The target is the adipocyte-like fatty acid-binding protein from Veneridae.

Target sequence: MEGFDESIGGKWKLLRNENFDEYLSLMGIGFLKRKIACAFTTVMELTKLDDKRVRIVSDGPKHSDSVVILGDEVEEVDPFDNKIKVKVNWNPETRVLRTESYPIDDSKAKKAFVERKIDQETKELIMEVTLPDEKGGFVCRRIFKKVE

Starting antibody Fv, numbered sequentially along each chain: VH: QVQLVQSGGEVKKPGASVKVSCKASGYTFTNFLTSWVRQAPGQGLEWMGWIFPDDGPTNYEQKFQGRVTMTTDTSTGTAYMELRSLTSDDTAVYYCARDDGNDDMKWRIFVFDVWGQGTTVTVSS VL: DIQLTQSPDSLAVSLGERATINCKSSQSLHDSFFDIDFLAWYQQKPGQPPKLLIYWAYNRASGVPDRFSGSGSGTDFTLTISSLQAEDVAVYYCQQDSFSKPTFGGGTKVDIK

This is the structural model for those sequences.
């Protein structure tokens, strides 16, 4: 996982969202829950454990703490209680952590791609969510600053 | 200090309308819903509806649909509630309350944490 | 609509003794998205607006004495005043909001025995 600690590794605090309200609306979340979720401060910590494992800690409305094995395809339940199949990869050339998720069974989940990368100008962590089958390729971004 | 200050009490005849004002201070008005709650003499609390500024969505209790209009003026931080076609059953103290919102990225949800002093509306012939 | 039923309707308690007020909801007040039970308690003294005491079932609002505590989950909730003081004579209301329509309990009047 070359380049991980130099780029997205560490502790990050949410600065702002782009299209996150509409993202939640597409997920079937009502107005008040969307307003609340959009206003919650989120702290995310990304830790390289070894060449195959990443620990992702997120403190927002809920606390989550997970260890992801890169390249492994796993079955999960997303934050909206939908069954999904997920695979996470690190690209050391682009320095992007990419999550691909697909609905499984008769789940109502949407195909989604999440990329975590550094904006080279601002040094902010960009978490970009793409829903390729929605509105001709819907994109939502959550932007974080490094916590010292 | 955070507070809500309401307009003065009113006496109305049946069939009239009343418009109560609620001026907010000490917080970012546009970050919070404002709810209206009334209390008839000797009775409990009855939620009437909420409004989100600035001309955002409203949600009115079914009982008041068609008779109530809630508005805001964000330049003054003021919420308004107008109740039309009054009857004696509308005699009550009317409160505004700060509802769901956030302050400095901290949400307060499903609480009415700040209340106005109340406005007595008396409907009599 | 979610109905809240408070019991008892009225309560007389000696100074310094424990007062217990119950609130029962017709539906669970637990929200799985936030993992919170959305039940609040208010105190109302004569001629005054309600005052928030407890939010999210057990959290005391700022400035509320620690003799006030909330407990319960799902459909059954309790407000406890561990040692009743003279200034605690009031009507107490529970309140819920299911992300659309808040409703209140009928109130519990607390008096000194």
């Amino acid at each position: 996982m070359e380049g991980f600690d130099e780029s997205i590794g560490g502790k990050w605090k949410l600065l702002r969202n782009e299209n996150f309200d509409e993202y939640l609306s597409l997920m079937g979340i009502g107005f008040l829950k969307r307003k609340i979720a959009c206003a919650f401060t989120t702290v995310m910590e990304l830790t390289k454990l070894d060449d195959k494992r990443v620990r992702i800690v997120s403190d927002g409305p809920k606390h989550s703490d997970s260890v992801v094995i890169l390249g492994d395809e796993v079955e999960e339940v997303d934050p909206f209680d939908n069954k999904i199949k997920v695979k996470v990869n690190w690209n050391p050339e682009t320095r992007v952590l990419r999550t691909e998720s697909y609905p499984i069974d008769d789940s109502k989940a949407k195909k989604a791609f999440v990329e975590r990368k550094i904006d080279q100008e601002t040094k902010e962590l960009i978490m970009e969510v793409t829903l390729p089958d929605e509105k001709g390729g819907f994109v939502c971004r959550r932007i974080f600053k490094k916590v010292e | 200090q955070v507070q809500l200050v309401q307009s003065g009490g009113e006496v109305k005849k049946p069939g009239a309308s009343v418009k109560v004002s609620c001026k907010a201070s000490g917080y970012t008005f546009t970050n919070f819903l404002t709810s209206w709650v009334r209390q008839a003499p000797g009775q409990g609390l009855e939620w009437m509806g909420w409004i989100f500024p600035d001309d955002g969505p409203t949600n009115y209790e079914q009982k008041f649909q068609g008779r109530v209009t809630m508005t805001t003026d964000t330049s003054t931080g003021t919420a308004y509630m107008e109740l039309r076609s009054l009857t004696s059953d509308d005699t009550a103290v009317y409160y505004c309350a700060r509802d769901d919102g956030n302050d400095d990225m901290k949400w307060r949800i499903f609480v009415f944490d700040v209340w106005g002093q109340g406005t007595t509306v008396t409907v009599s012939s | 609509d979610i109905q809240l039923t408070q019991s008892p309707d009225s309560l007389a308690v000696s100074l310094g003794e424990r007062a217990t007020i119950n609130c029962k909801s017709s539906q669970s007040l637990h929200d799985s998205f936030f993992d919170i039970d959305f039940l609040a308690w208010y105190q109302q003294k004569p001629g005054q607006p309600p005052k928030l005491l407890i939010y999210w079932a057990y959290n005391r609002a700022s400035g509320v004495p620690d003799r006030f505590s909330g407990s319960g989950s799902g459909t059954d909730f309790t407000l406890t005043i561990s040692s009743l003081q003279a200034e605690d004579v009031a009507v107490y209301y529970c309140q819920q909001d299911s992300f659309s329509k808040p409703t209140f309990g009928g109130g519990t009047k607390v008096d000194i025995k």

All structures and binding outcomes here are computed, and none has been tested by experiment.

The starting Fv is the first baseline, and the first design adds VL F33G in CDR-L1. The model cannot place the starting Fv on the target with confidence, so Phe33 has no known partners. The mutation is predicted to impair binding. The pose remains uncertain, and contacts offer no explanation, although glycine removes a hydrophobic side chain and may loosen the loop. The baseline stays.

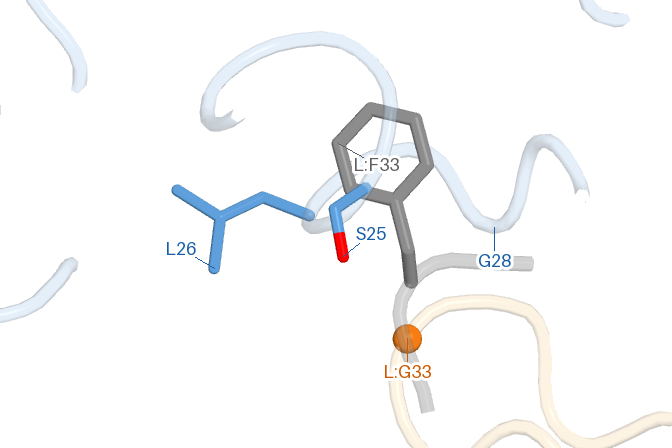
VL F33G near target Ser25, Leu26 and Gly28, with the old binder laid onto the new pose, the old side chain gray, the new one orange and target residues blue. Dashes in these pictures mark polar contacts in a single prediction; only those that persist from model to model count as bonds in the text.

The next design combines VH M105T in CDR-H3 with VL F34H in CDR-L1. Neither Met105 nor Phe34 has a reliable contact in the baseline. The pair is computed to be unfavorable and is dropped. Both replacements are more polar, but with the pose still unsettled, neither can be tied to a particular loss.

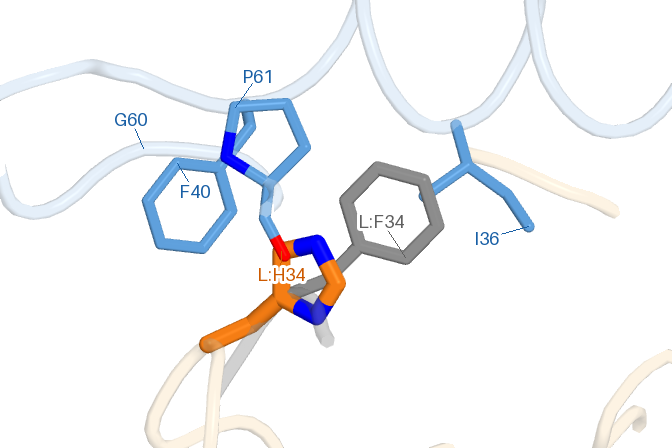
VL F34H near target Ile36, Phe40, Gly60 and Pro61, with the old binder laid onto the new pose.

VH M105E and VL S100E put glutamates into CDR-H3 and CDR-L3, again replacing residues without known partners. This design is predicted to bind better and becomes the baseline. A credible pose appears, in which VH Glu105 forms a salt bridge with target Lys13, while VL Glu100 touches nothing consistently. The charge pairing may help settle the Fv, but the contributions of the two mutations cannot be separated.

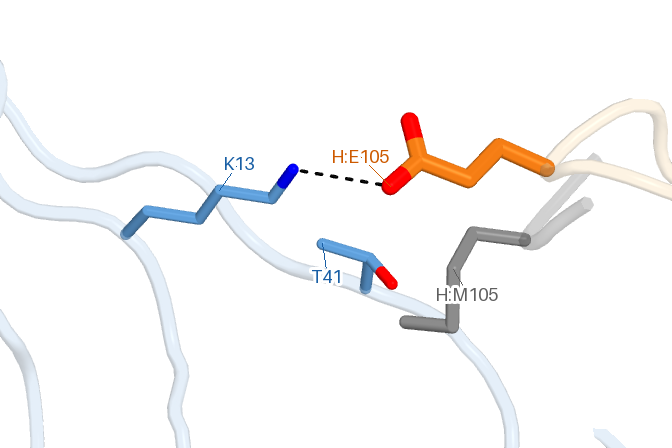
VH M105E near target Lys13 and Thr41, with the old binder laid onto the new pose.

VH F52L in CDR-H2 comes together with VL F99Y in CDR-L3. VH Phe52 rests against target Lys35, and VL Phe99 against target Lys33. By the model, this design is less likely to bind, and it is set aside. The pose becomes uncertain again. Aromatic rings can lie along the hydrocarbon stem of a lysine, and either removing one ring or adding a hydroxyl to the other could disturb that fit.

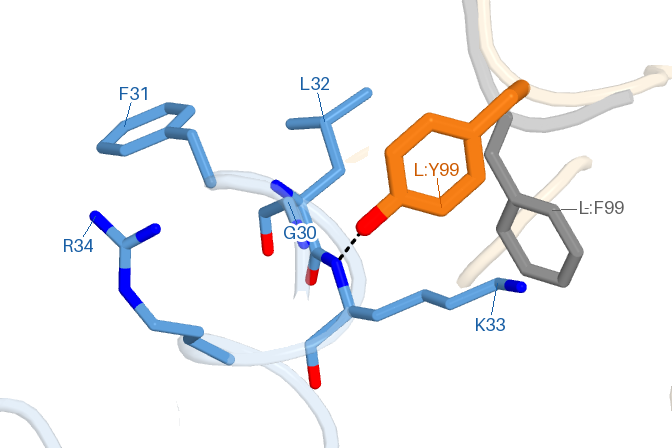
VL F99Y beside target Gly30, Phe31, Leu32, Lys33 and Arg34.

Another design pairs VH D104P in CDR-H3 with VL F33L. VH Asp104 has no stable partner, whereas VL Phe33 contacts target Ile29, Ala37 and Phe80. The pair is predicted to improve binding greatly, and both mutations enter the baseline.

The Fv shifts on the target. VH Pro104 sits against target Ala39, and VL Leu33 keeps the Ile29 contact while making a backbone-to-backbone hydrogen bond with target Pro79. The backbones of VL Ser32 and Ser98 now bond to target Lys62 and Lys33, respectively, and VL Glu100 reaches target Gly30. Meanwhile, VH Trp107 leaves target Ala39 and VL Phe99 leaves target Lys33. Proline may stiffen CDR-H3, and leucine may let CDR-L1 approach more closely while still offering the hydrophobic bulk that glycine lacked. The credit belongs to the pair.

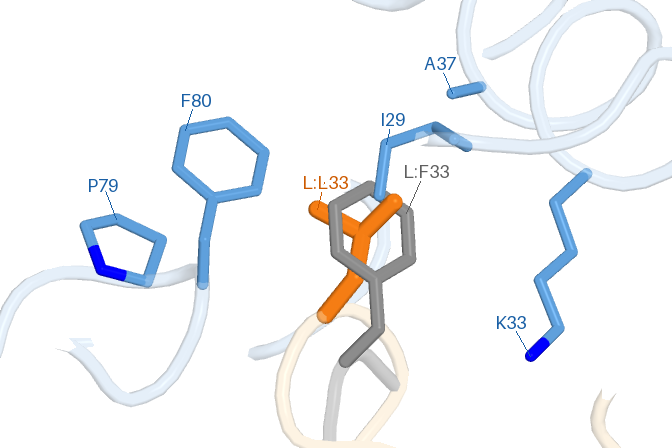
VL F33L among target Ile29, Lys33, Ala37, Pro79 and Phe80.

VL S98L changes the CDR-L3 serine whose backbone hydrogen bonds to target Lys33. The mutation is computed to be favorable and is carried forward. Leu98 keeps that bond, which needs no particular side chain, and the contact changes occur elsewhere. VL Ser32 gains packing against target Pro79 and a hydrogen bond to target Asp81, while VH Trp50 loses touch with target Leu32. The leucine probably acts indirectly, perhaps by adjusting how the VL loops sit.

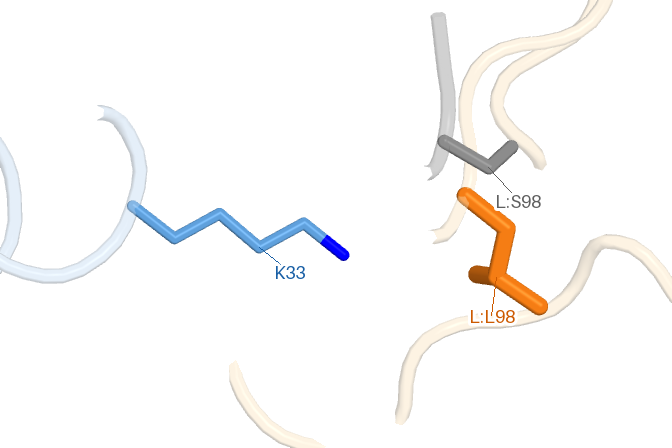
VL S98L beside target Lys33.

VL S32A removes a hydroxyl from CDR-L1. Ser32 lies against target Pro79, bonds through its backbone to target Lys62 and Asp81, and also bonds to Asp81 through its side chain. The design is predicted to bind worse, so serine stays. Ala32 retains the Lys62 bond, but loses Pro79 and merely touches Asp81. New contacts from VH Asn102 to target Lys35 and from VL Asp31 to target Lys33 do not compensate. The likely cost is leaving the Asp81 carboxylate without its hydrogen bonds to this residue.

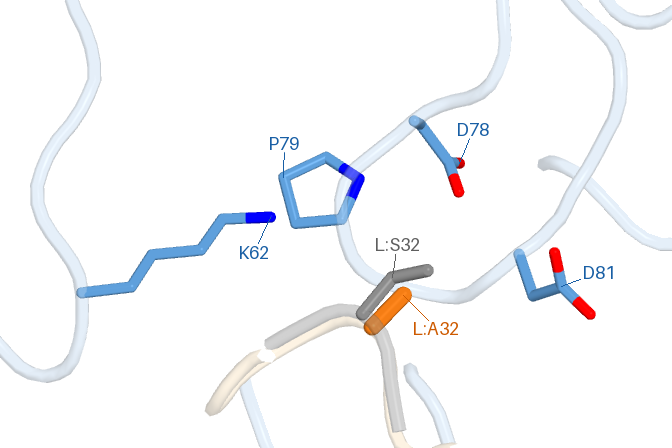
VL S32A near target Lys62, Asp78, Pro79 and Asp81.

VH N31L in CDR-H1 is tried with VH P57V in CDR-H2. Asn31 makes no lasting contact, and Pro57 lies against target Phe31. Together the mutations are predicted to impair binding, and neither is kept. VH Leu31 finds no partner and Val57 still touches target Phe31, so the contacts do not account for the decline. Losing proline's restraint on the loop is one possibility.

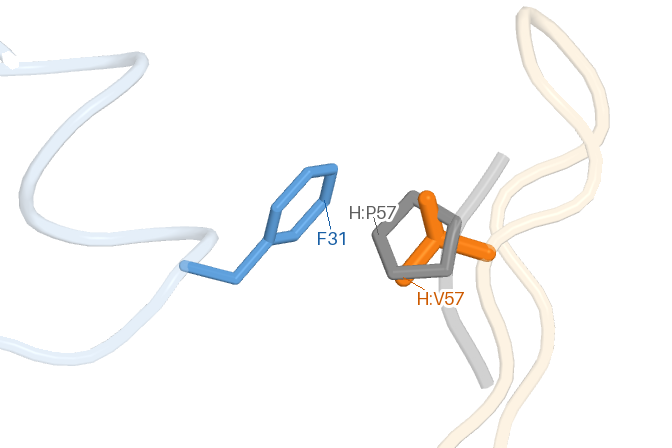
VH P57V beside target Phe31.

VH W107S replaces the CDR-H3 tryptophan that covers target Ile36 and Phe40. The model finds this design less likely to bind, and the baseline holds. Ser107 has no consistent contact with the target. A small polar side chain presumably cannot bury the hydrophobic surface that the broad indole ring spans.

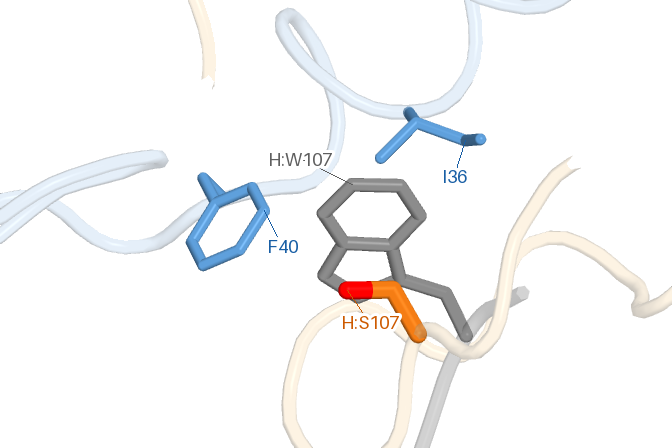
VH W107S near target Ile36 and Phe40.

VH N31L is then tested alone, replacing the asparagine that has no steady partner. Predicted binding is essentially unchanged, and the mutation is not adopted. Leucine also makes no lasting contact, so this position seems to lie outside the interface. The result points to VH P57V as the likelier cause of the decline when the two were combined.

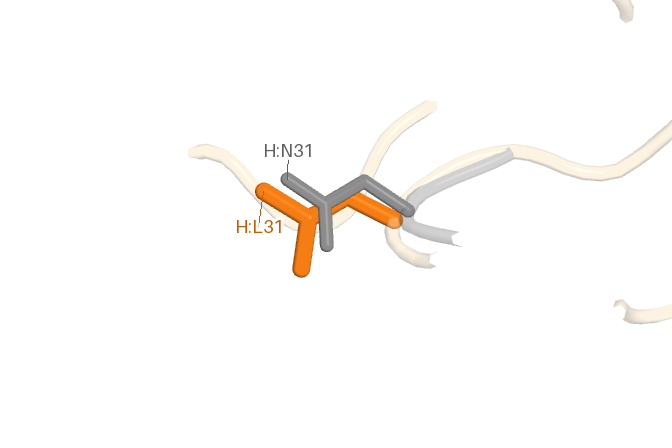
VH N31L, with no target residue close enough to be drawn.

VL F34W enlarges the CDR-L1 ring that sits against target Lys33, Ile36 and Pro61. This mutation is computed to be strongly unfavorable and is discarded. Trp34 keeps those partners and adds target Ala37, and VL Leu33 picks up target Phe80, but VH Pro104 comes away from target Ala39. The larger ring may act as a wedge that disturbs the seating of the Fv. Added contacts need not mean a better fit.

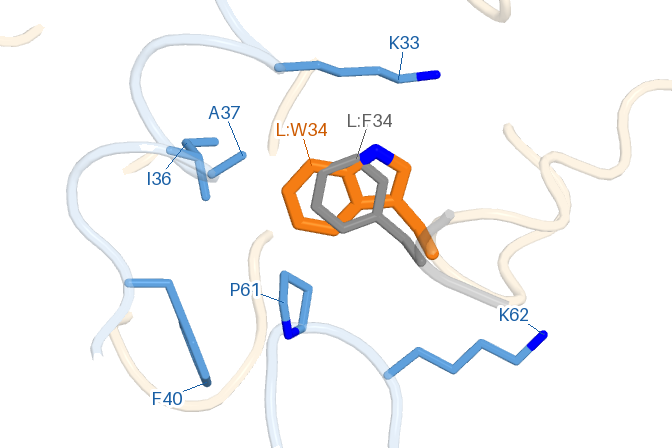
VL F34W among target Lys33, Ile36, Ala37, Phe40, Pro61 and Lys62.

VH D99N neutralizes a CDR-H3 aspartate that only grazes target Leu32. The design is predicted to bind about as well as the baseline, which stays in place. Asn99 has no dependable target contact, suggesting that neither the charge nor the marginal touch contributes much.

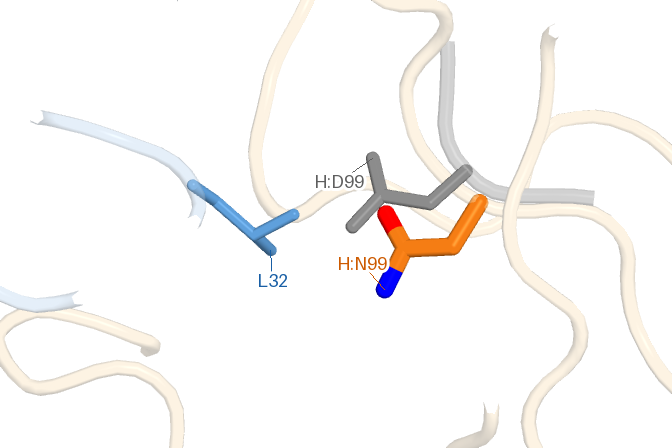
VH D99N near target Leu32.

VL S32V puts a branched hydrophobic side chain in place of the serine that touches target Pro79 and bonds to target Lys62 and Asp81. The design is predicted to bind much worse and is not retained. Val32 preserves the Lys62 bond and the Pro79 packing, but loses Asp81 altogether. Like alanine, valine has no hydroxyl to offer the carboxylate, and its extra bulk may crowd the site, which would explain the heavier penalty.

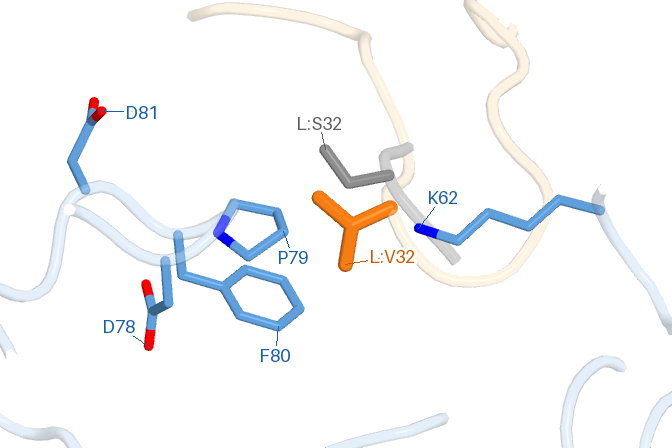
VL S32V near target Lys62, Asp78, Pro79, Phe80 and Asp81.

VH F52Y adds a hydroxyl to the ring that now contacts target Phe31 and Lys35. The computed effect on binding is about neutral, and phenylalanine remains. Tyr52 stays against target Phe31 but no longer touches Lys35. Keeping an aromatic ring against Phe31 appears to be enough here.

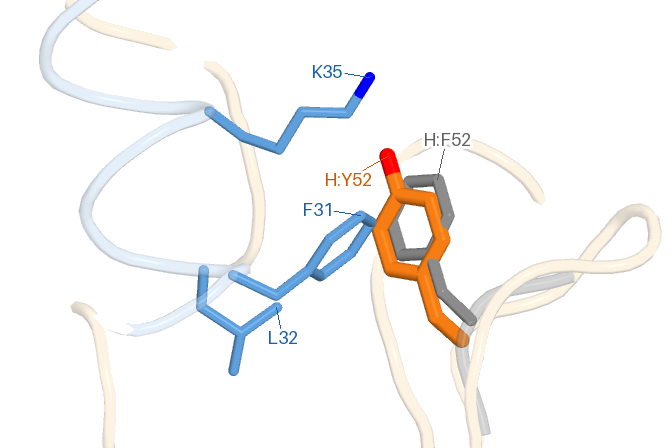
VH F52Y near target Phe31, Leu32 and Lys35.

VH P57V and VL S32A are combined, replacing the proline against target Phe31 and the serine that engages target Lys62, Pro79 and Asp81. By the model, this design is far less likely to bind, and the baseline is unchanged. VH Val57 still meets Phe31, while VL Ala32 keeps the Lys62 bond but again loses Pro79 and its hydrogen bonds to Asp81. The drop exceeds that of S32A alone, further suggesting that P57V carries a cost of its own.

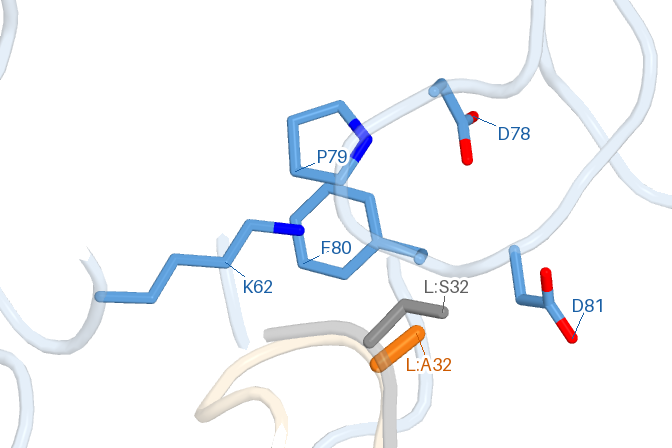
VL S32A, in the design that also carries VH P57V, near target Lys62, Asp78, Pro79, Phe80 and Asp81.

The best design overall carries VH D104P and M105E with VL F33L, S98L and S100E. It has a confidently modelled interface and is predicted to bind far better than the starting Fv.

Final sequence: VH: QVQLVQSGGEVKKPGASVKVSCKASGYTFTNFLTSWVRQAPGQGLEWMGWIFPDDGPTNYEQKFQGRVTMTTDTSTGTAYMELRSLTSDDTAVYYCARDDGNDPEKWRIFVFDVWGQGTTVTVSS VL: DIQLTQSPDSLAVSLGERATINCKSSQSLHDSLFDIDFLAWYQQKPGQPPKLLIYWAYNRASGVPDRFSGSGSGTDFTLTISSLQAEDVAVYYCQQDLFEKPTFGGGTKVDIK

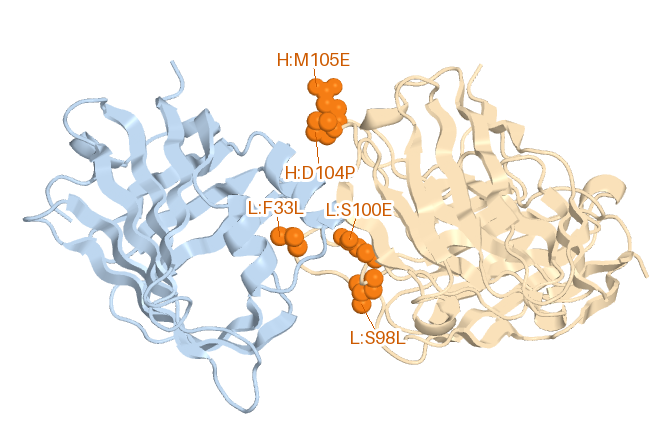
The whole final complex, with the target pale blue, the binder pale orange and the side chains that differ from the start shown as orange spheres.

The predictions favor a binder that covers the target's helical face from Phe31 to Phe40 with hydrophobic side chains. VH Trp50, Phe52 and Pro57 surround target Phe31, and VH Leu33 and Phe110 meet target Leu32. VH Trp107 spans target Ile36 and Phe40, with VH Ile109 also on Ile36 and VH Pro104 on target Ala39. A large ring is favored at VH 107, either phenylalanine or tyrosine at VH 52, and probably proline at VH 57.

VL supplies the polar anchors. Target Lys33 forms a salt bridge with VL Asp31, bonds to the backbone of VL Leu98 and lies against VL Phe34 and Phe38. VL Glu100 accepts hydrogen bonds from the backbone of target Phe31, Leu32 and Lys33, a natural role for a carboxylate at the start of a helix. VL Leu33 links target Ile29 and Pro79, and beside it the model prefers a small hydrogen bond donor, VL Ser32, facing target Asp81. The early salt bridge from VH Glu105 to target Lys13 is absent from the final interface.

The predictions argue against nonpolar replacements at VL 32, a ring as large as tryptophan at VL 34 and a small polar residue at VH 107. The substitutions tried at VH 31 and VH 99, which have little or no contact with the target, bring no predicted gain.